Q: What surface of the target does the binder cover?

A: The target is a gamma-glutamylcyclotransferase family protein from Verrucomicrobiota, possibly one domain of it. The binder, a nanobody, covers a helical stretch and the neighboring loops, where hydrophobic and charged side chains mix. All structures and outcomes here are computed, and none is measured at the bench.

Q: Here are the sequences, numbered sequentially along each chain rather than by an antibody scheme.

Target: MNTGKLLFVYGTLKRACSNHHYLSNQEFVGAARTTPGFCLYALDGFPGMVAMPDEREGVVGEIWSVDAAALVRLDGLEGLTEGMYRREIVPLLAPYANRGIEGYLYARSIQGRHEVGSTWNE

Starting nanobody: QVQLQESGGGLEQPGGSLRLSCATSGVIANIANSGWYRQAPGKQRELVATFLVLRGILYADFVEGRFTISRDNAKNTVYLQMNGLRPEDTAVYYCHAFLSPAGSDDYYDYWGQGTQVTVSS

Structure prediction before any mutation:
Amino acid sequence: MNTGKLLFVYGTLKRACSNHHYLSNQEFVGAARTTPGFCLYALDGFPGMVAMPDEREGVVGEIWSVDAAALVRLDGLEGLTEGMYRREIVPLLAPYANRGIEGYLYARSIQGRHEVGSTWNE
Amino acid sequence: QVQLQESGGGLEQPGGSLRLSCATSGVIANIANSGWYRQAPGKQRELVATFLVLRGILYADFVEGRFTISRDNAKNTVYLQMNGLRPEDTAVYYCHAFLSPAGSDDYYDYWGQGTQVTVSS
Repeated sequence: MNTGKLLFVYGTLKRACSNHHYLSNQEFVGAARTTPGFCLYALDGFPGMVAMPDEREGVVGEIWSVDAAALVRLDGLEGLTEGMYRREIVPLLAPYANRGIEGYLYARSIQGRHEVGSTWNE
Repeated sequence: QVQLQESGGGLEQPGGSLRLSCATSGVIANIANSGWYRQAPGKQRELVATFLVLRGILYADFVEGRFTISRDNAKNTVYLQMNGLRPEDTAVYYCHAFLSPAGSDDYYDYWGQGTQVTVSS
């Protein structure tokens, strides 16, 4: 049984997306959506989720249970030490509300970037 | 066994240039991140520039276009071209990599021993 940490992913790590293999041997839990107040921006071939208070749809993604080694790997790949993304609790709609599930928020400027809304597709 | 070795540090005057090199030895399966950090006396180690396999090149804000990171994959070497040097750039510069060595699925942090850069005031 995987007793790992629940993680919300919305970008290239999702099933059928380009970097999904970094979730090998981890457990898919379910599809999920954030509450309103978040949107995605297109970056250099990948999305960044940012808080956007006026946004009404939220962000569509997936919940994965990841073990400790996977979390270290994913944090490194997402550049947390380098300040590219930060990992924070993300408010989710039912059935995942109030479960303290974390996700990666883009931590750099989105100036000059294009909003792509609620869903990253590849 | 993977090891990182920096070279190219030294003493420069303000406005001068240095080129740092970081050679990686050992057999590598995958590289996730590789780049440069620095630490001045009494300060915390801070990012200068890095390649992120998923995200491209990231520079710290204080670089302000003065430094350029590059790599030669055939030589397993990462470079930092430092132009427009300032006294506040004085620090030990460390090579860093987050990578998976051959024969492992796990990723580890590797650090060089550092090279001193000194810019006179």

The starting nanobody is the first reference for comparison. What happens with Arg55Lys in its CDR2 and Asp106Met in its CDR3?

A: The pair is predicted to be advantageous, and this variant becomes the reference. Like arginine, Lys55 forms a salt bridge with target Glu78 and lies against Phe46, Met84 and Tyr85, and it now packs against Glu78 too. Asp106 has no steady partner, whereas Met106 reaches the target's helical Ala69, a natural match for a nonpolar chain. Neither swap can be credited alone.

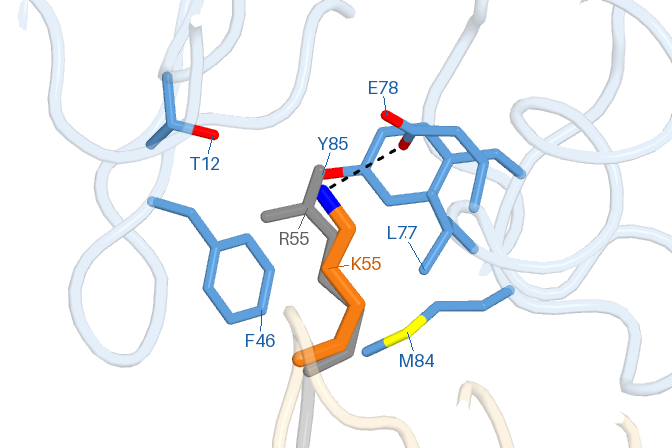
Arg55Lys near target Phe46, Glu78, Met84 and Tyr85, with the old side chain gray, the new one orange and target residues blue. Each close-up shows one of several predicted models, with close polar atoms joined by dashes; only those that persist from model to model count as bonds in the text.

Q: What about Leu54Val in CDR2?

A: It is expected to hurt. Both side chains touch target Asn19, Tyr22 and Leu77, so the contacts alone don't explain the loss. Valine, one carbon shorter, may fill the space less snugly.

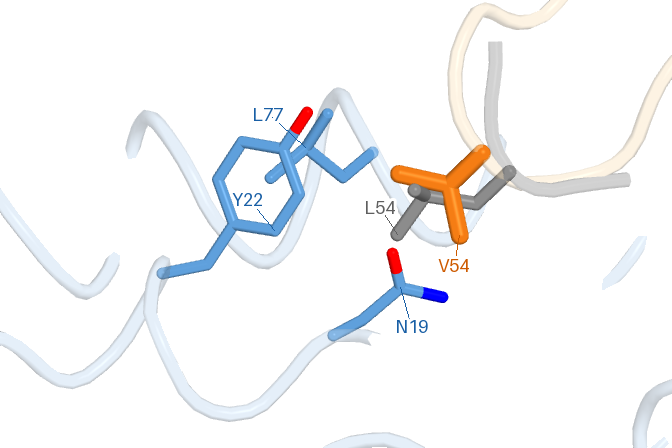
Leu54Val beside target Asn19, Tyr22 and Leu77.

Q: And Tyr59Phe, further along CDR2?

A: This swap is predicted to be tolerated, with no real change, so the reference stays. Tyr59 hydrogen-bonds to target Arg108 through its backbone, while Phe59 only grazes that residue. Neither this bond nor the tyrosine hydroxyl appears essential.

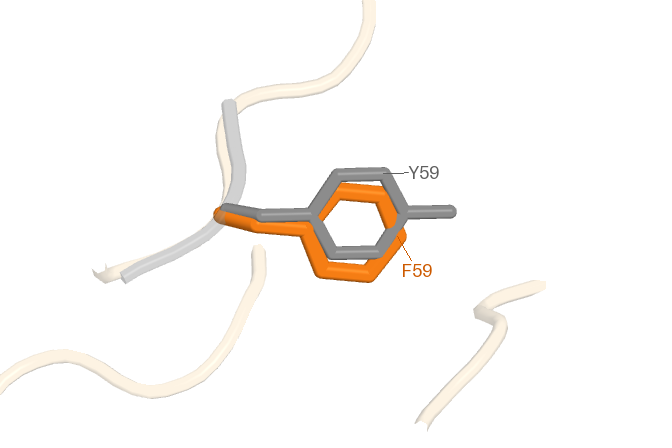
Tyr59Phe, with no target residue near enough to draw.

Q: How does Leu52Thr in CDR2 fare?

A: It is strongly disfavored by the calculation. Leu52 rests against target Glu82 and Met84, but with threonine no reliable binding arrangement emerges. A shorter, more polar side chain probably cannot supply that packing.

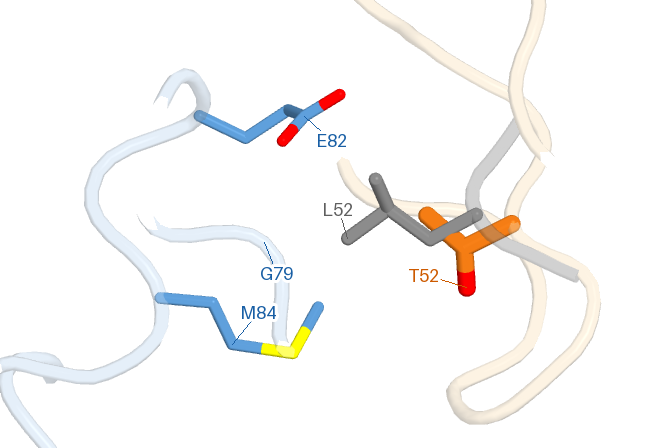
Leu52Thr with target Gly79, Glu82 and Met84.

Q: What comes of combining Val53Trp and Leu54Met in CDR2?

A: Together they are predicted to be very damaging. In the reference, Val53 just brushes target Tyr22 and Leu77, while Leu54 sits against both and Asn19. The variant cannot be placed on the target with confidence. The bulky tryptophan, the loss of leucine's branched shape, or both could be responsible.

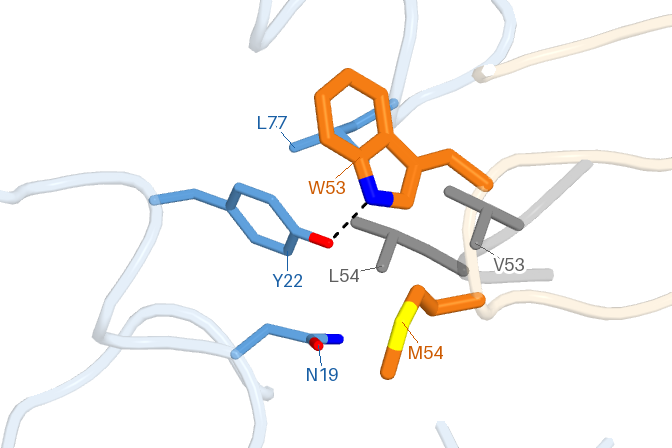
Val53Trp and Leu54Met near target Asn19, Tyr22 and Leu77.

Q: What does Leu54Gly do?

A: It is expected to hurt badly, and the modelled complex becomes uncertain. Glycine removes the side chain that meets target Asn19, Tyr22 and Leu77, and it may loosen the loop. Taken with the valine result, this suggests the site needs enough hydrophobic bulk.

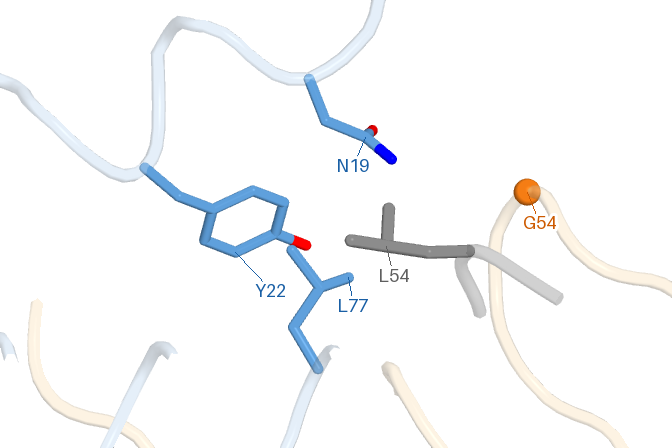
Leu54Gly with target Asn19, Tyr22 and Leu77.

Q: How about Phe98Tyr in CDR3?

A: The calculation disfavors it heavily. Phe98 lies on the target helix at Val72, Arg73 and Gly76, and Tyr98 retains only Gly76. The added hydroxyl plausibly lacks room or a polar partner, displacing the ring.

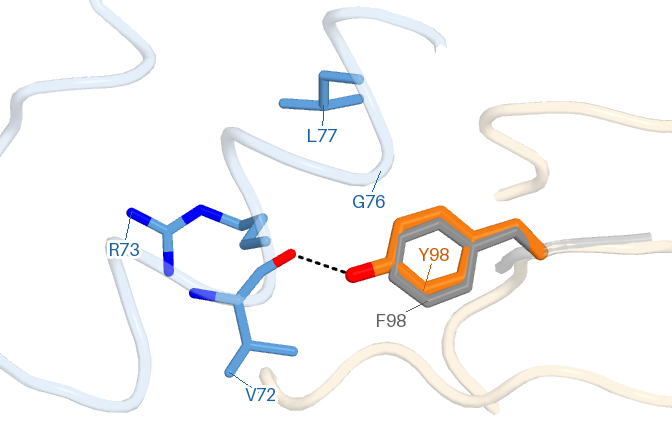
Phe98Tyr against target Val72, Arg73, Gly76 and Leu77.

Q: What is the outcome for Tyr59His?

A: It is predicted to be tolerated, leaving things about level, and is not carried forward. His59 keeps the backbone hydrogen bond to target Arg108, which needs no particular ring, and binder Leu52 picks up target Gly79. As with phenylalanine, the side chain here seems to matter little.

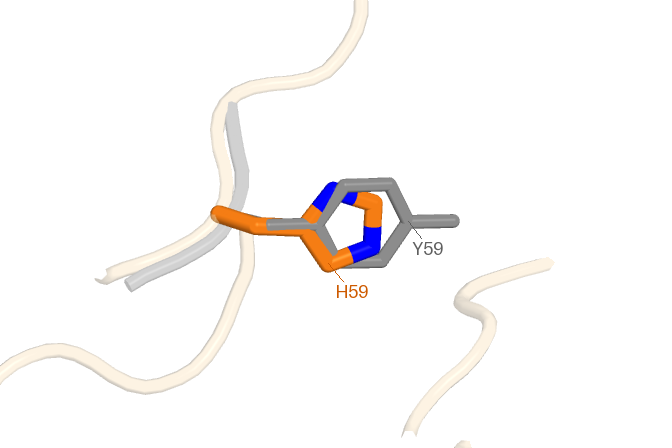
Tyr59His, with no target residue within drawing distance.

Q: And Val53Tyr together with Lys55Phe?

A: This variant is predicted to be highly damaging. Tyr53 packs against target Tyr22 and Leu77 where valine scarcely reaches. Phe55 keeps lysine's neighbors but cannot form the salt bridge with target Glu78.

Elsewhere, binder Tyr37 gains a hydrogen bond to the backbone of target Thr81, while Leu54 loses target Asn19 and Leu58 loses target Glu82. The two rings may shift the loop, though their effects cannot be separated.

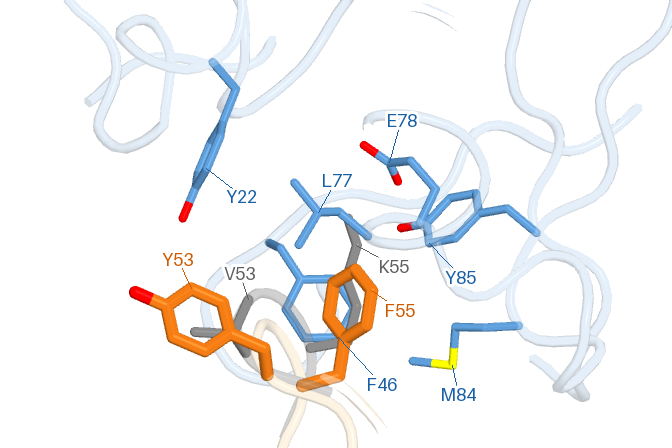
Val53Tyr and Lys55Phe among target Tyr22, Phe46, Leu77, Glu78, Met84 and Tyr85.

Q: What about Val53Ala with Leu58Phe, both in CDR2?

A: The combination is expected to hurt a great deal. Ala53 loses valine's faint touch on target Tyr22 and only skims Leu77. Leu58 lies against target Glu82 and Arg108, whereas Phe58 trades Glu82 for Met84. A flat ring may fit poorly there, but the smaller residue at 53 could also contribute.

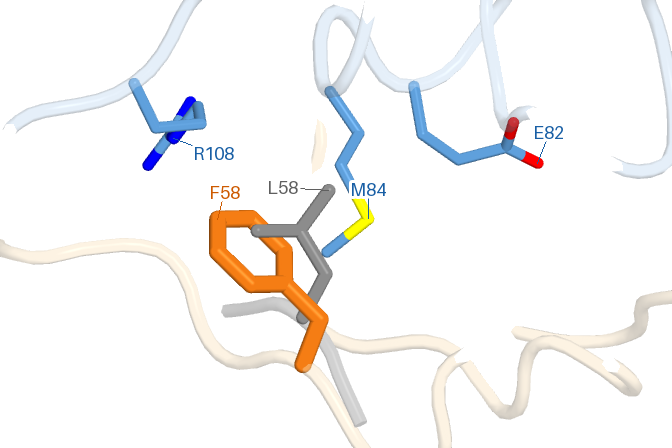
Leu58Phe with target Glu82, Met84 and Arg108.

Q: What happens with Leu52Ser?

A: It is sharply disfavored by the calculation. Leucine's packing on target Glu82 and Met84 gives way to a complex with no dependable arrangement. Serine echoes threonine, suggesting that a small hydroxyl-bearing side chain is too short or too polar here.

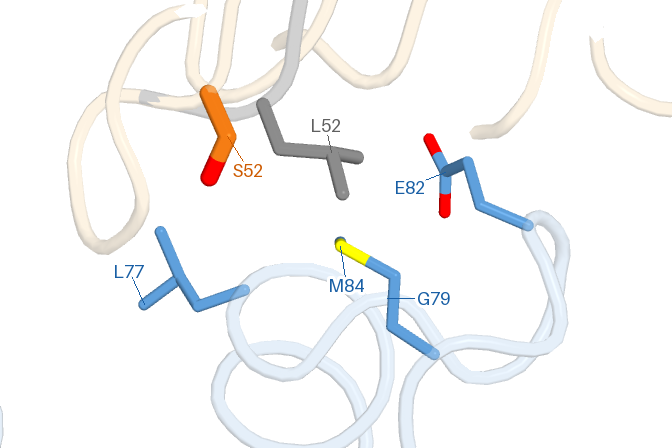
Leu52Ser near target Leu77, Gly79, Glu82 and Met84.

Q: How does Leu58Tyr compare with the reference?

A: It is predicted to be damaging. Like phenylalanine, tyrosine exchanges target Glu82 for Met84 and stays against Arg108, to which it also forms a hydrogen bond. That bond apparently fails to make up for a ring that fits less well than leucine.

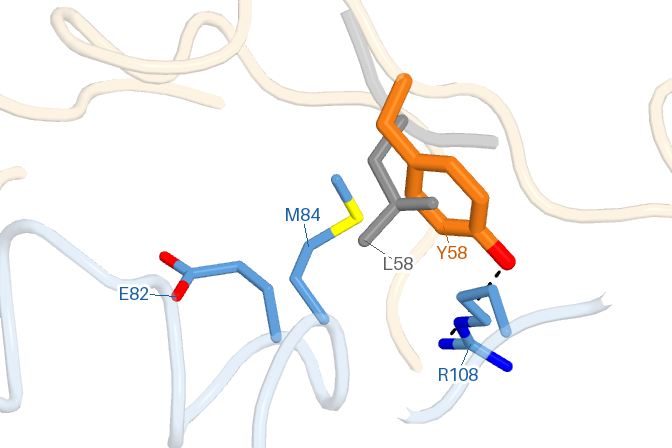
Leu58Tyr beside target Glu82, Met84 and Arg108.

Q: And Lys55Tyr?

A: The swap is predicted to be tolerated, with neither gain nor loss, so lysine stays. Tyr55 still packs against target Phe46, Glu78, Met84 and Tyr85, and a hydrogen bond to Glu78 replaces the salt bridge. A positive charge seems dispensable when the side chain offers both a nonpolar surface and a hydrogen-bond donor.

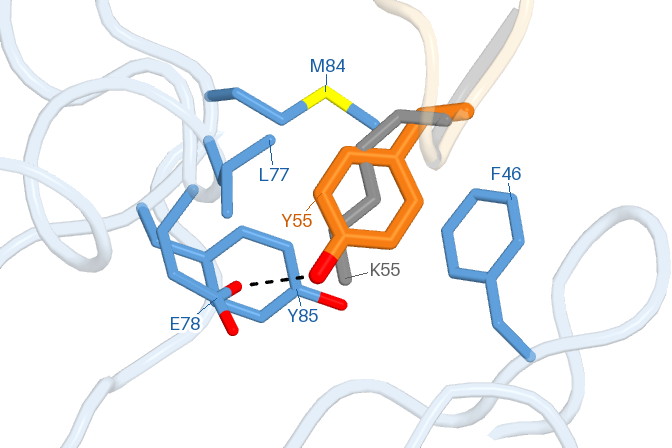
Lys55Tyr with target Phe46, Leu77, Glu78, Met84 and Tyr85.

Q: What does Val53Glu do?

A: It is favored by the calculation, and this variant becomes the reference. Where valine hardly meets the target, Glu53 packs against Tyr22 and Leu77 and hydrogen-bonds to Tyr22. Its longer, flexible chain and carboxylate tip likely suit a tyrosine hydroxyl beside a hydrophobic patch.

Binder Tyr107 also gains a hydrogen bond to target Arg73, while Leu52 loses target Met84 and Leu58 loses target Glu82.

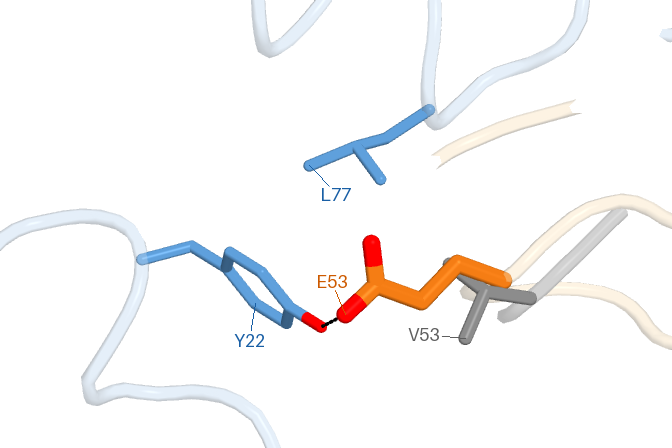
Val53Glu next to target Tyr22 and Leu77.

Q: How does Leu52Met fare on that reference?

A: It is expected to help, and it is carried into the reference. Leu52 by now touches only target Glu82, whereas Met52 reaches Met84 instead, and binder Asn33 in CDR1 gains a hydrogen bond to Glu82. A long, pliable nonpolar chain probably suits the target's methionine, which also fits the poor showing of serine and threonine.

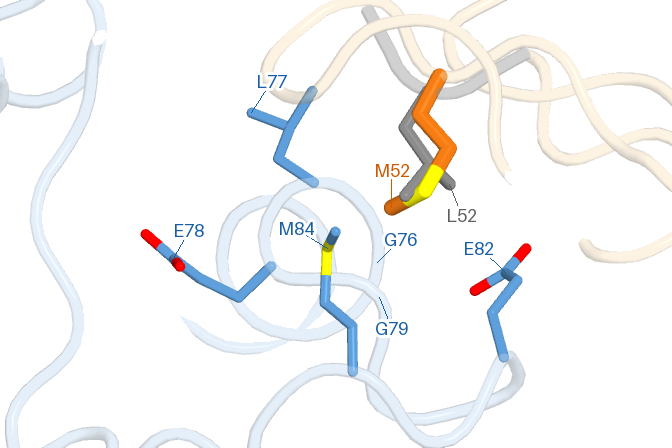
Leu52Met near target Leu77, Gly79, Glu82 and Met84.

Q: What about Tyr107Arg in CDR3?

A: It is predicted to be severely damaging. Tyr107 packs against target Arg73 and hydrogen-bonds to it. Arg107 instead packs and hydrogen-bonds at target Thr81 and forms a salt bridge with Glu82.

Binder Met52 gains target Glu82 and Ser100 gains target Arg73, but Asn33 loses its hydrogen bonds to Glu82 and the Gly76 backbone, and framework Leu47 loses Glu82. Repulsion from Arg73 and attraction to Glu82 may redirect the arginine, disturbing the wider interface.

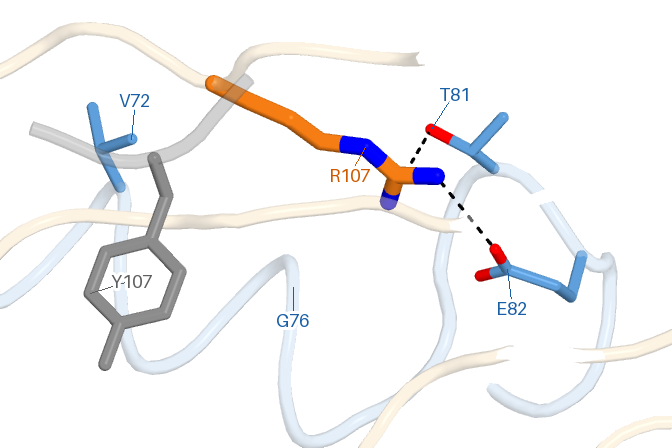
Tyr107Arg with target Val72, Gly76, Thr81 and Glu82, the old binder overlaid on the new pose.

Q: Which design comes out best overall?

A: The variant carrying Leu52Met, Val53Glu, Arg55Lys and Asp106Met. It is predicted to be far better than the start, with a confidently modelled interface that also includes a salt bridge from framework Asp61 to target Arg108.

Final nanobody: QVQLQESGGGLEQPGGSLRLSCATSGVIANIANSGWYRQAPGKQRELVATFMELKGILYADFVEGRFTISRDNAKNTVYLQMNGLRPEDTAVYYCHAFLSPAGSDMYYDYWGQGTQVTVSS

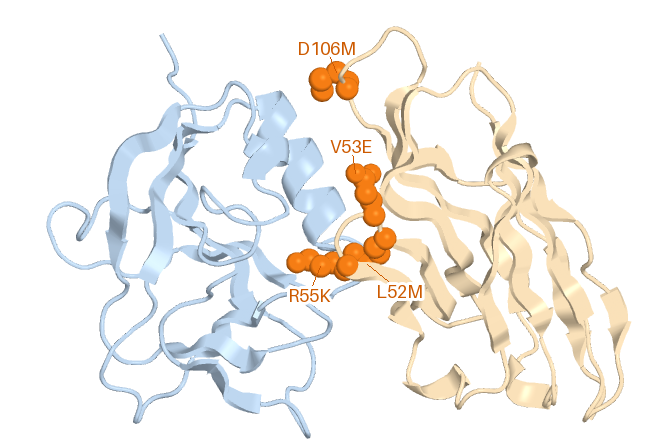
The final complex, with the target pale blue, the binder pale orange and side chains that differ from the start as orange spheres.

Q: What does this target want from a binder?

A: In CDR2, the predictions favor methionine at 52 against target Met84, glutamate at 53 bonding to Tyr22, and leucine at 54 against Asn19, Tyr22 and Leu77. Position 55 suits lysine or tyrosine, which combine packing with a polar bond to target Glu78. Leucine is preferred at 58 beside target Arg108, while 59 accepts different rings.

Along the target helix, they favor Phe98 over Val72, Arg73 and Gly76, and Tyr107 on Arg73. Met106 on Ala69 belongs to the favored design, though its separate contribution is unknown.

They argue against small polar residues at 52, smaller side chains at 54, tyrosine at 58 or 98, and arginine at 107. Large rings at 53 fare poorly too, but appear only alongside other swaps. A new hydrogen bond or salt bridge is not expected to help if the surrounding fit suffers.